# A minibinder for a helical site on a Geosporobacter ATPase

The target was an ATPase from Geosporobacter, and the sequence used may represent only one domain of it. The site was a long, almost entirely helical surface on which hydrophobic side chains were interspersed with polar and charged ones.

Target sequence: MDNIINKIVSLDQRAWEIKNSTDQKLKENEQSIKETLSKMEKEAVQQAREIGKEKYDQCIKKGQEQEKYISEDTDAVCKRLDERFSQIHSVLVEEVFSQIMDLG

The starting design was an 83-residue minibinder that laid two helices, joined by a loop, along this surface.

Starting sequence: LKRLIRRVIRRLKDAKKESNAKIQAQIDRIERALARAAALGPPPTPGTRELPPQLRDLEELMEKLTRDFDAGIAEAEALDAAL

At each step, a script made one or more substitutions in the incumbent, meaning the best design so far, and the variant was compared with it. All structures and changes in binding described here were predictions of a computational model, not experimental observations.

## The central stretch of the binder helices

Step 1 introduced R29K in the binder's first helix, and the ranking stayed about the same. Lysine kept the salt bridge that arginine had formed with target E30, so either positive side chain appeared adequate opposite this carboxylate. The starting design remained the incumbent.

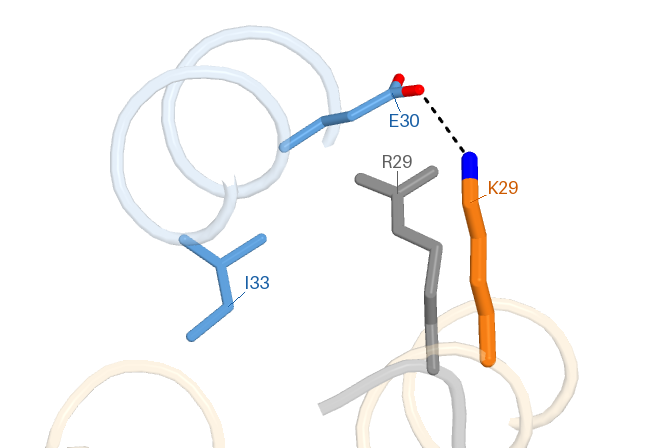
R29K is shown with target E30 and I33, with the old side chain in gray, the new one in orange and target residues in blue. Dashes in these pictures mark polar contacts in a single prediction; the description keeps to bonds found in a majority of the models.

In step 2, F69L in the second helix left predicted affinity essentially unchanged and was not kept. Phenylalanine had rested against target A15 and I18, whereas the smaller leucine reached only I18. The aromatic ring therefore seemed dispensable at this position.

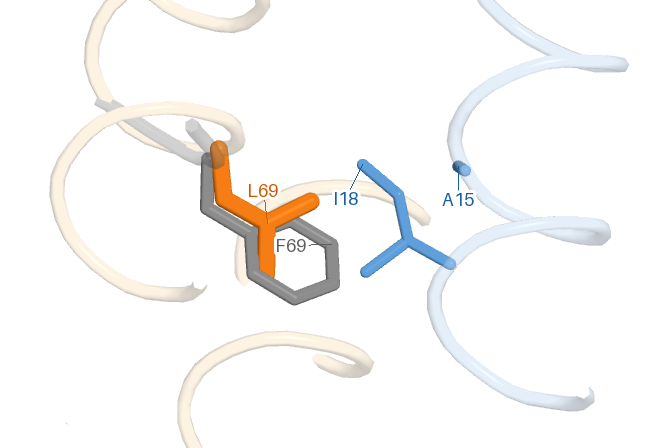
F69L is shown beside target A15 and I18.

Step 3 combined I23W and L34F in the first helix, and the variant was inferior by the score. Tryptophan added target K25 to the existing contacts with T22 and L26, while phenylalanine spread from target M40 to I33, T36 and L37. Elsewhere, binder Q54 lost its hydrogen bond to target S32, and binder F69 left target A15. The added bulk may have disturbed the seating of the second helix, although neither substitution was tested alone. Both were dropped.

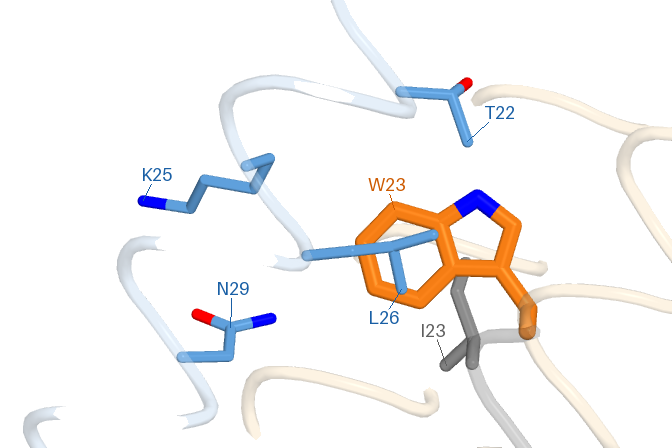
I23W is shown among target T22, K25, L26 and N29.

Step 4 paired E18S with R29I and ranked level with the incumbent, which stayed. Serine gave up a marginal contact with target K19, and isoleucine replaced the salt bridge to target E30 with a light touch on I33 and L37. That salt bridge apparently contributed little, as is common for ion pairs that must compete with water.

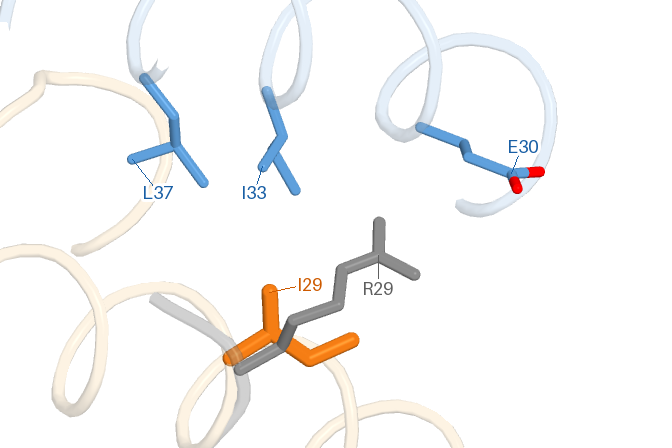
R29I is shown with target E30, I33 and L37.

## The patch around target A15 and the binder's second helix

Step 5 made the single substitution L12F in the first helix, which was expected to enhance affinity. Leucine had contacted target A15, and phenylalanine covered both A15 and L11. Binder V8 also gained contact with target L11, although binder L4 lost target I8 and binder F69 lost target A15. Alanine's small side chain leaves room on a helix surface, and the broad ring probably filled that space more completely. This variant became the incumbent.

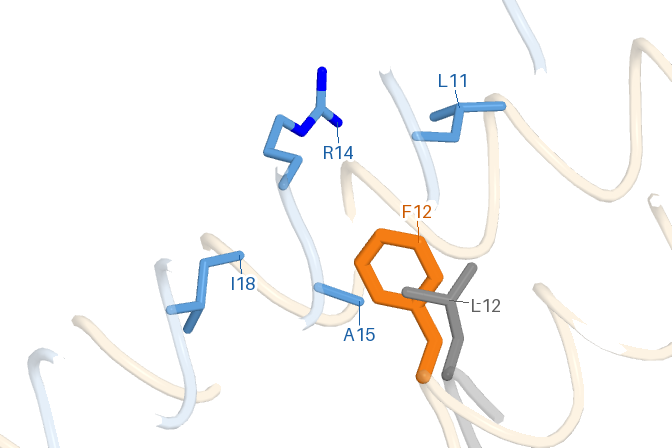
L12F is shown against target L11, R14, A15 and I18.

With F12L, D68N and L83F together, step 6 ranked lower and was discarded. The restored leucine held target A15 but lost L11, and binder V8 lost that same partner. Binder N68 still lay against target I18, and binder F83 against target I4, as their predecessors had. Given step 5, removal of the ring at position 12 was the likeliest cause, though the other substitutions may have contributed.

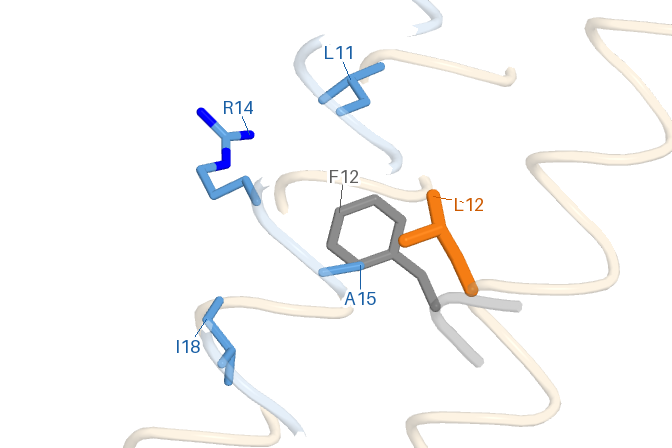
F12L is shown with target L11, R14, A15 and I18.

Step 7 tested R49H in the second helix, with no appreciable change in rank. Neither side chain had a consistent partner on the target, which probably explained the indifference. The salt bridge between binder R29 and target E30 reappeared without evident benefit, and the incumbent stood.

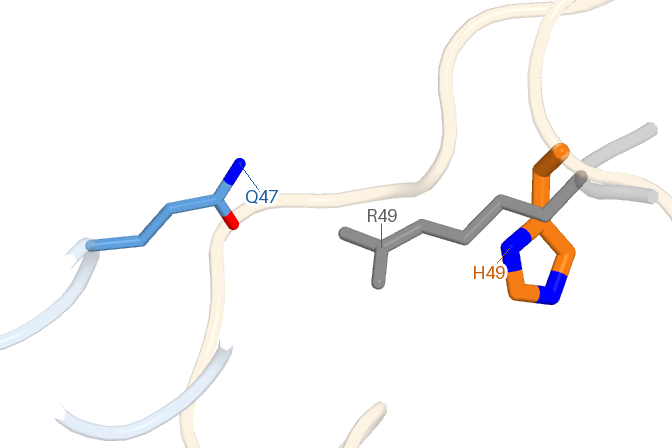
R49H is shown with target Q47.

Step 8 brought in A15H and F69V, and the pair was superior by the score. Alanine at binder position 15 had touched only target K19, whereas histidine lay across target A15, W16 and K19. Nearby, binder R11 gained contact with target W16, and binder F12 with target I18. Valine at position 69 merely grazed target I18, and binder L65 drew away from target T22. The histidine's wider coverage was a plausible source of the gain, but it was not isolated. Both substitutions were carried forward.

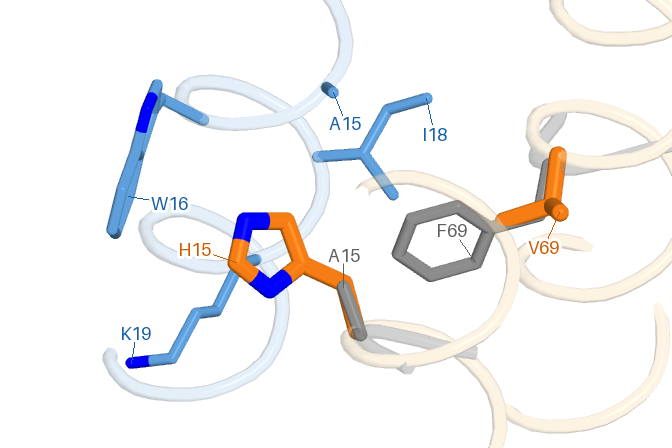
A15H and F69V are shown with target A15, W16, I18 and K19.

## The binder loop and the helices on either side

In step 9, S19G, I30Y and L34A produced a design that ranked alongside the incumbent and was not adopted. Glycine lost serine's contact with target T22, tyrosine met target I33 as isoleucine had, and alanine only skimmed target L37 and M40 where leucine had pressed against M40. A large side chain at binder position 34 thus seemed unnecessary, at least in this combination.

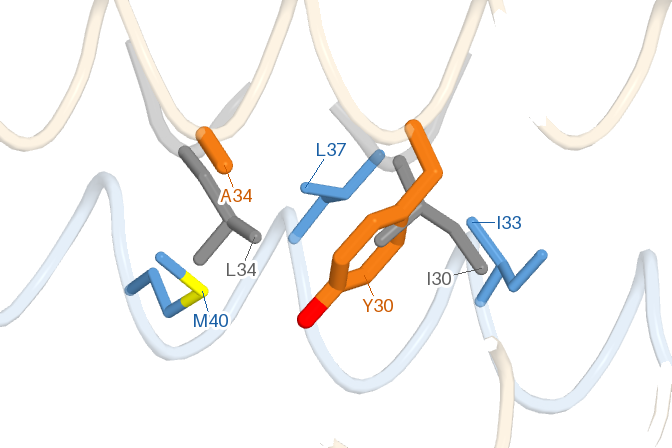
I30Y and L34A are shown with target I33, L37 and M40.

Step 10 combined P42L, T48V and L65N, and the result ranked higher. In the loop, leucine settled against target A44, where proline had contacted Q47 and I51. Valine gave the previously unengaged position 48 a hydrophobic contact with target M40. Asparagine at position 65 formed a hydrogen bond to target T22, a hydroxyl-bearing residue that leucine had only brushed.

Contacts along the first helix changed too. Binder H15 formed a hydrogen bond to the backbone of target A15, binder E18 paired with target K19, and target D23 exchanged its salt bridge with binder K22 for a hydrogen bond with binder S19. Better matching of polar and nonpolar surfaces may have explained the gain, but no single substitution could be credited. All three entered the incumbent.

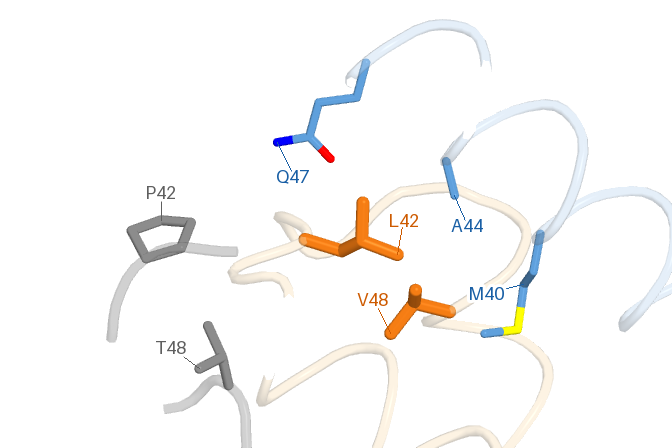
P42L and T48V are shown with target M40, A44 and Q47, with the old binder superimposed on the new pose.

Step 11 tried R11I, which was about neutral for predicted affinity and was not retained. Arginine had formed a salt bridge with target D12 and leaned against W16, while isoleucine made only glancing contact with D12 and A15. The contacts did not explain why this loss cost so little.

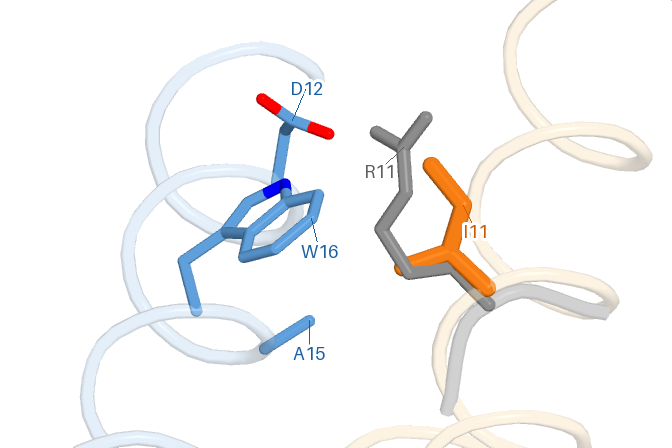
R11I is shown beside target D12, A15 and W16.

H15M, S19D and L61Q made up step 12, which was comparable to the incumbent by the score. Methionine lost the histidine's backbone hydrogen bond and its contact with target W16, but covered target A15, I18 and K19. Aspartate formed a salt bridge with target K19 while sitting close to the like charge of D23. Glutamine kept target K25 and traded contacts with T22 and L26 for a hydrogen bond to N29. Gains and losses may have cancelled, and the incumbent stayed.

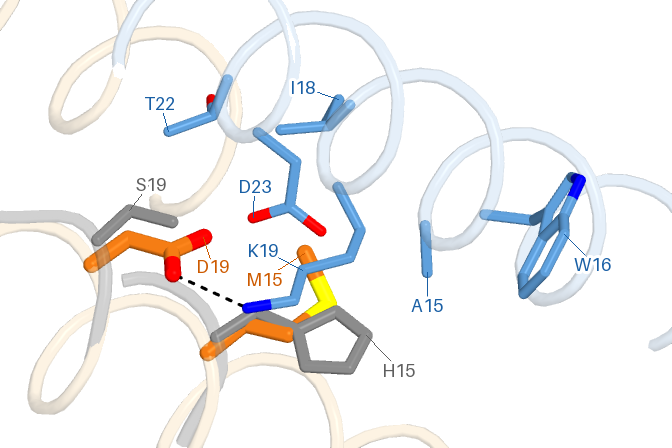
H15M and S19D are shown with target A15, W16, I18, K19, T22 and D23.

Step 13 placed A37F, T45S and G47A in and around the loop, and the rank hardly moved. Phenylalanine lay against target M40 and A44, and serine preserved threonine's hydrogen bond to target E43. Alanine at position 47 added contacts with target K39 and M40 while keeping the backbone hydrogen bond to E43. The extra packing brought no evident benefit, and none of these substitutions was kept.

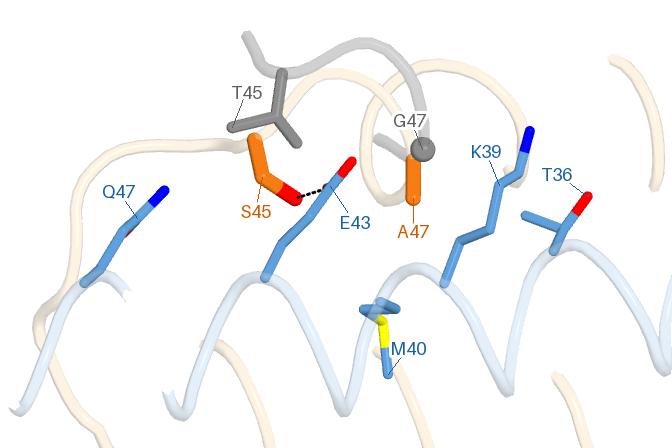
G47A and T45S are shown with target T36, K39, M40, E43 and Q47.

## The two ends of the site and the patches just inside them

Step 14 introduced I5L, F12Y and E50D, with little expected effect on affinity. Leucine retained the contact with target I8. Tyrosine covered target L11 and A15 as phenylalanine had and added hydrogen bonds to their backbone, which suggested that the shared ring mattered more than the hydroxyl. The shorter aspartate kept the salt bridge to target K39 but no longer reached T36. The incumbent was unchanged.

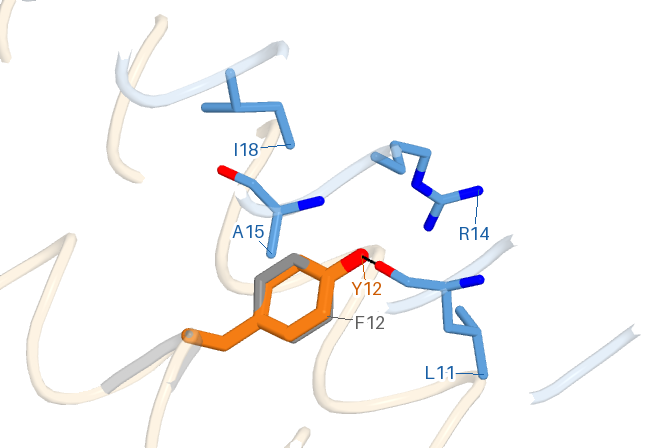
F12Y is shown against target L11, R14, A15 and I18.

In step 15, T45K alone ranked about the same and was set aside. Threonine had hydrogen-bonded to target E43, whereas lysine only grazed E43 and Q47, forming no salt bridge despite its positive charge. The backbone hydrogen bond from binder G47 to target E43 also disappeared, so these polar contacts at the edge of the site seemed to carry little weight.

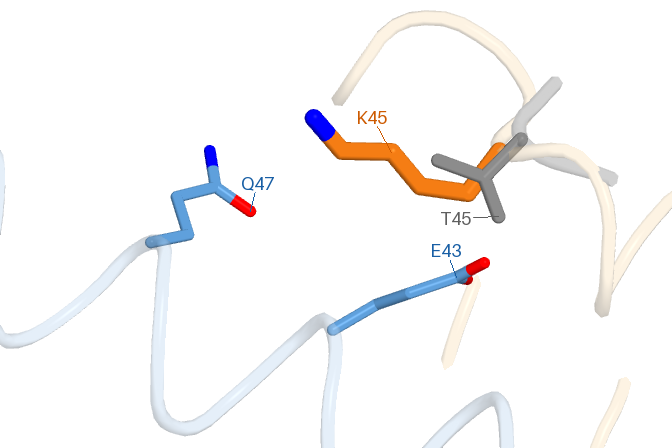
T45K is shown with target E43 and Q47.

Step 16 combined F12I, A33T and L51I, which together were expected to reduce affinity. Isoleucine at position 12 kept target A15 but lost L11, and binder V8 again lost target L11 with it. Threonine remained marginal near target L37. Isoleucine at position 51 held target T36 and M40 but gave up L37. The result fitted a preference for a ring at position 12, although the altered shape at position 51 may also have mattered. The variant was rejected.

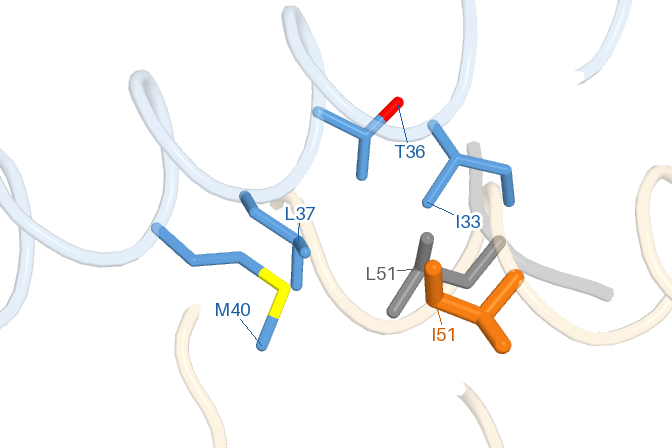
L51I is shown among target I33, T36, L37 and M40.

Step 17, comprising L1F, A37Y and E75K, was on a par with the incumbent by the score. Phenylalanine firmed up the binder N terminus's faint contacts with target M1, I4, I5 and I8, and tyrosine did likewise with target M40. Lysine at position 75 still touched target L11, but the charge reversal removed the salt bridge to R14. These effects either offset one another or were individually small, and none of the substitutions was carried forward.

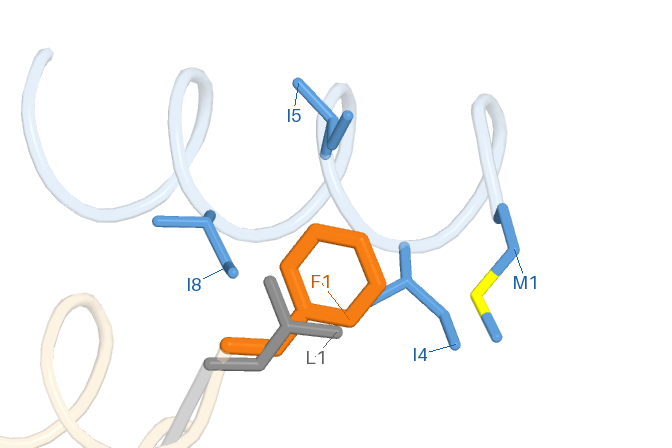
L1F is shown with target M1, I4, I5 and I8.

L1A, R11K and L83A followed in step 18 and left predicted affinity much as it was. Lysine preserved the salt bridge to target D12 and the contact with W16. Alanine at position 1 was only loosely engaged, as leucine had been, and alanine at position 83 lost target I4. Read with step 17, this suggested that the binder's terminal side chains mattered little. The incumbent remained in place.

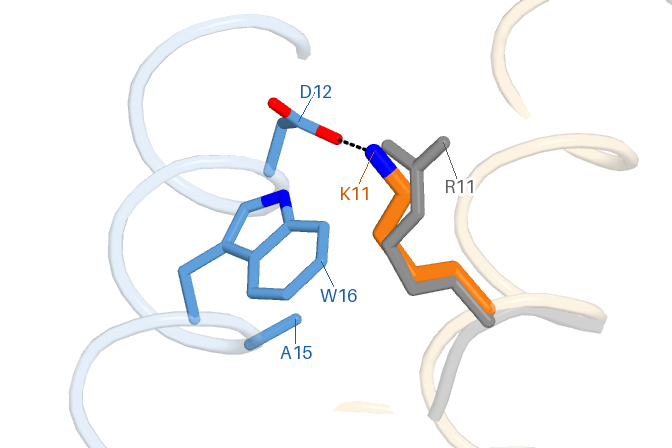
R11K is shown beside target D12, A15 and W16.

Step 19 paired H15S with L42P and ranked lower. Serine retained only target K19, losing A15, W16 and the backbone hydrogen bond. Proline left target A44 and scarcely reached Q47 and I51. The binder also shifted on the target, and its R11 no longer packed against target D12 or W16. Both substitutions removed residues acquired in earlier gains, so either could have been responsible, and neither was kept.

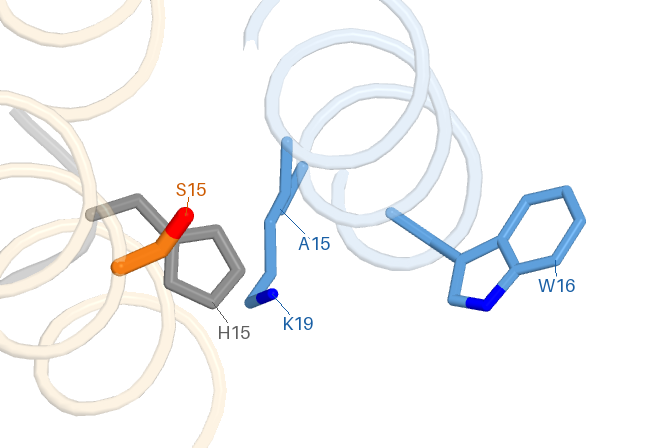
H15S is shown with target A15, W16 and K19.

## The interface as a whole

The best design overall came from step 10 and ranked far higher than the start. It carried L12F, A15H, P42L, T48V, L65N and F69V, and its interface was predicted with confidence.

Final sequence: LKRLIRRVIRRFKDHKKESNAKIQAQIDRIERALARAAALGLPPTPGVRELPPQLRDLEELMEKNTRDVDAGIAEAEALDAAL

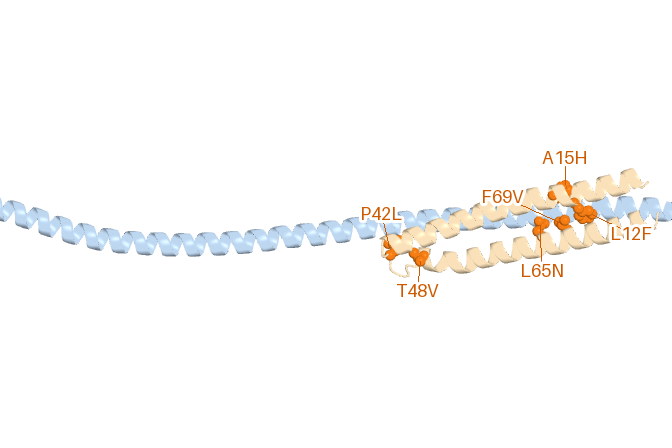
The whole final complex is shown with the target in pale blue, the binder in pale orange and the side chains that differ from the start as orange spheres.

The predictions most clearly favored an aromatic side chain at binder position 12, covering target L11 and A15. Phenylalanine there gave the only gain traced to a single substitution, and tyrosine appeared tolerated. At binder position 15, they favored a side chain large enough to span target A15 and K19, such as histidine or perhaps methionine, although that evidence came from combined substitutions.

Farther along the site, the favored design set hydrophobic binder residues against hydrophobic partners: L42 on target A44, V48 on target M40, and L51 on target L37 and M40. It also gave target T22 a polar partner in binder N65. These features were supported only in groups and would be safest kept together. Binder positions 11, 29, 45, 49 and 69 and both termini tolerated the changes tried, and individual salt bridges appeared to count for little.

The choices to avoid, on these predictions, were leucine or isoleucine at binder position 12, serine at 15 together with proline at 42, and bulky aromatics at both 23 and 34. Added contact alone was often not enough, and the preference was for a ring over target L11 and A15, a substantial side chain a helical turn away, and moderate hydrophobic side chains around target M40 and A44.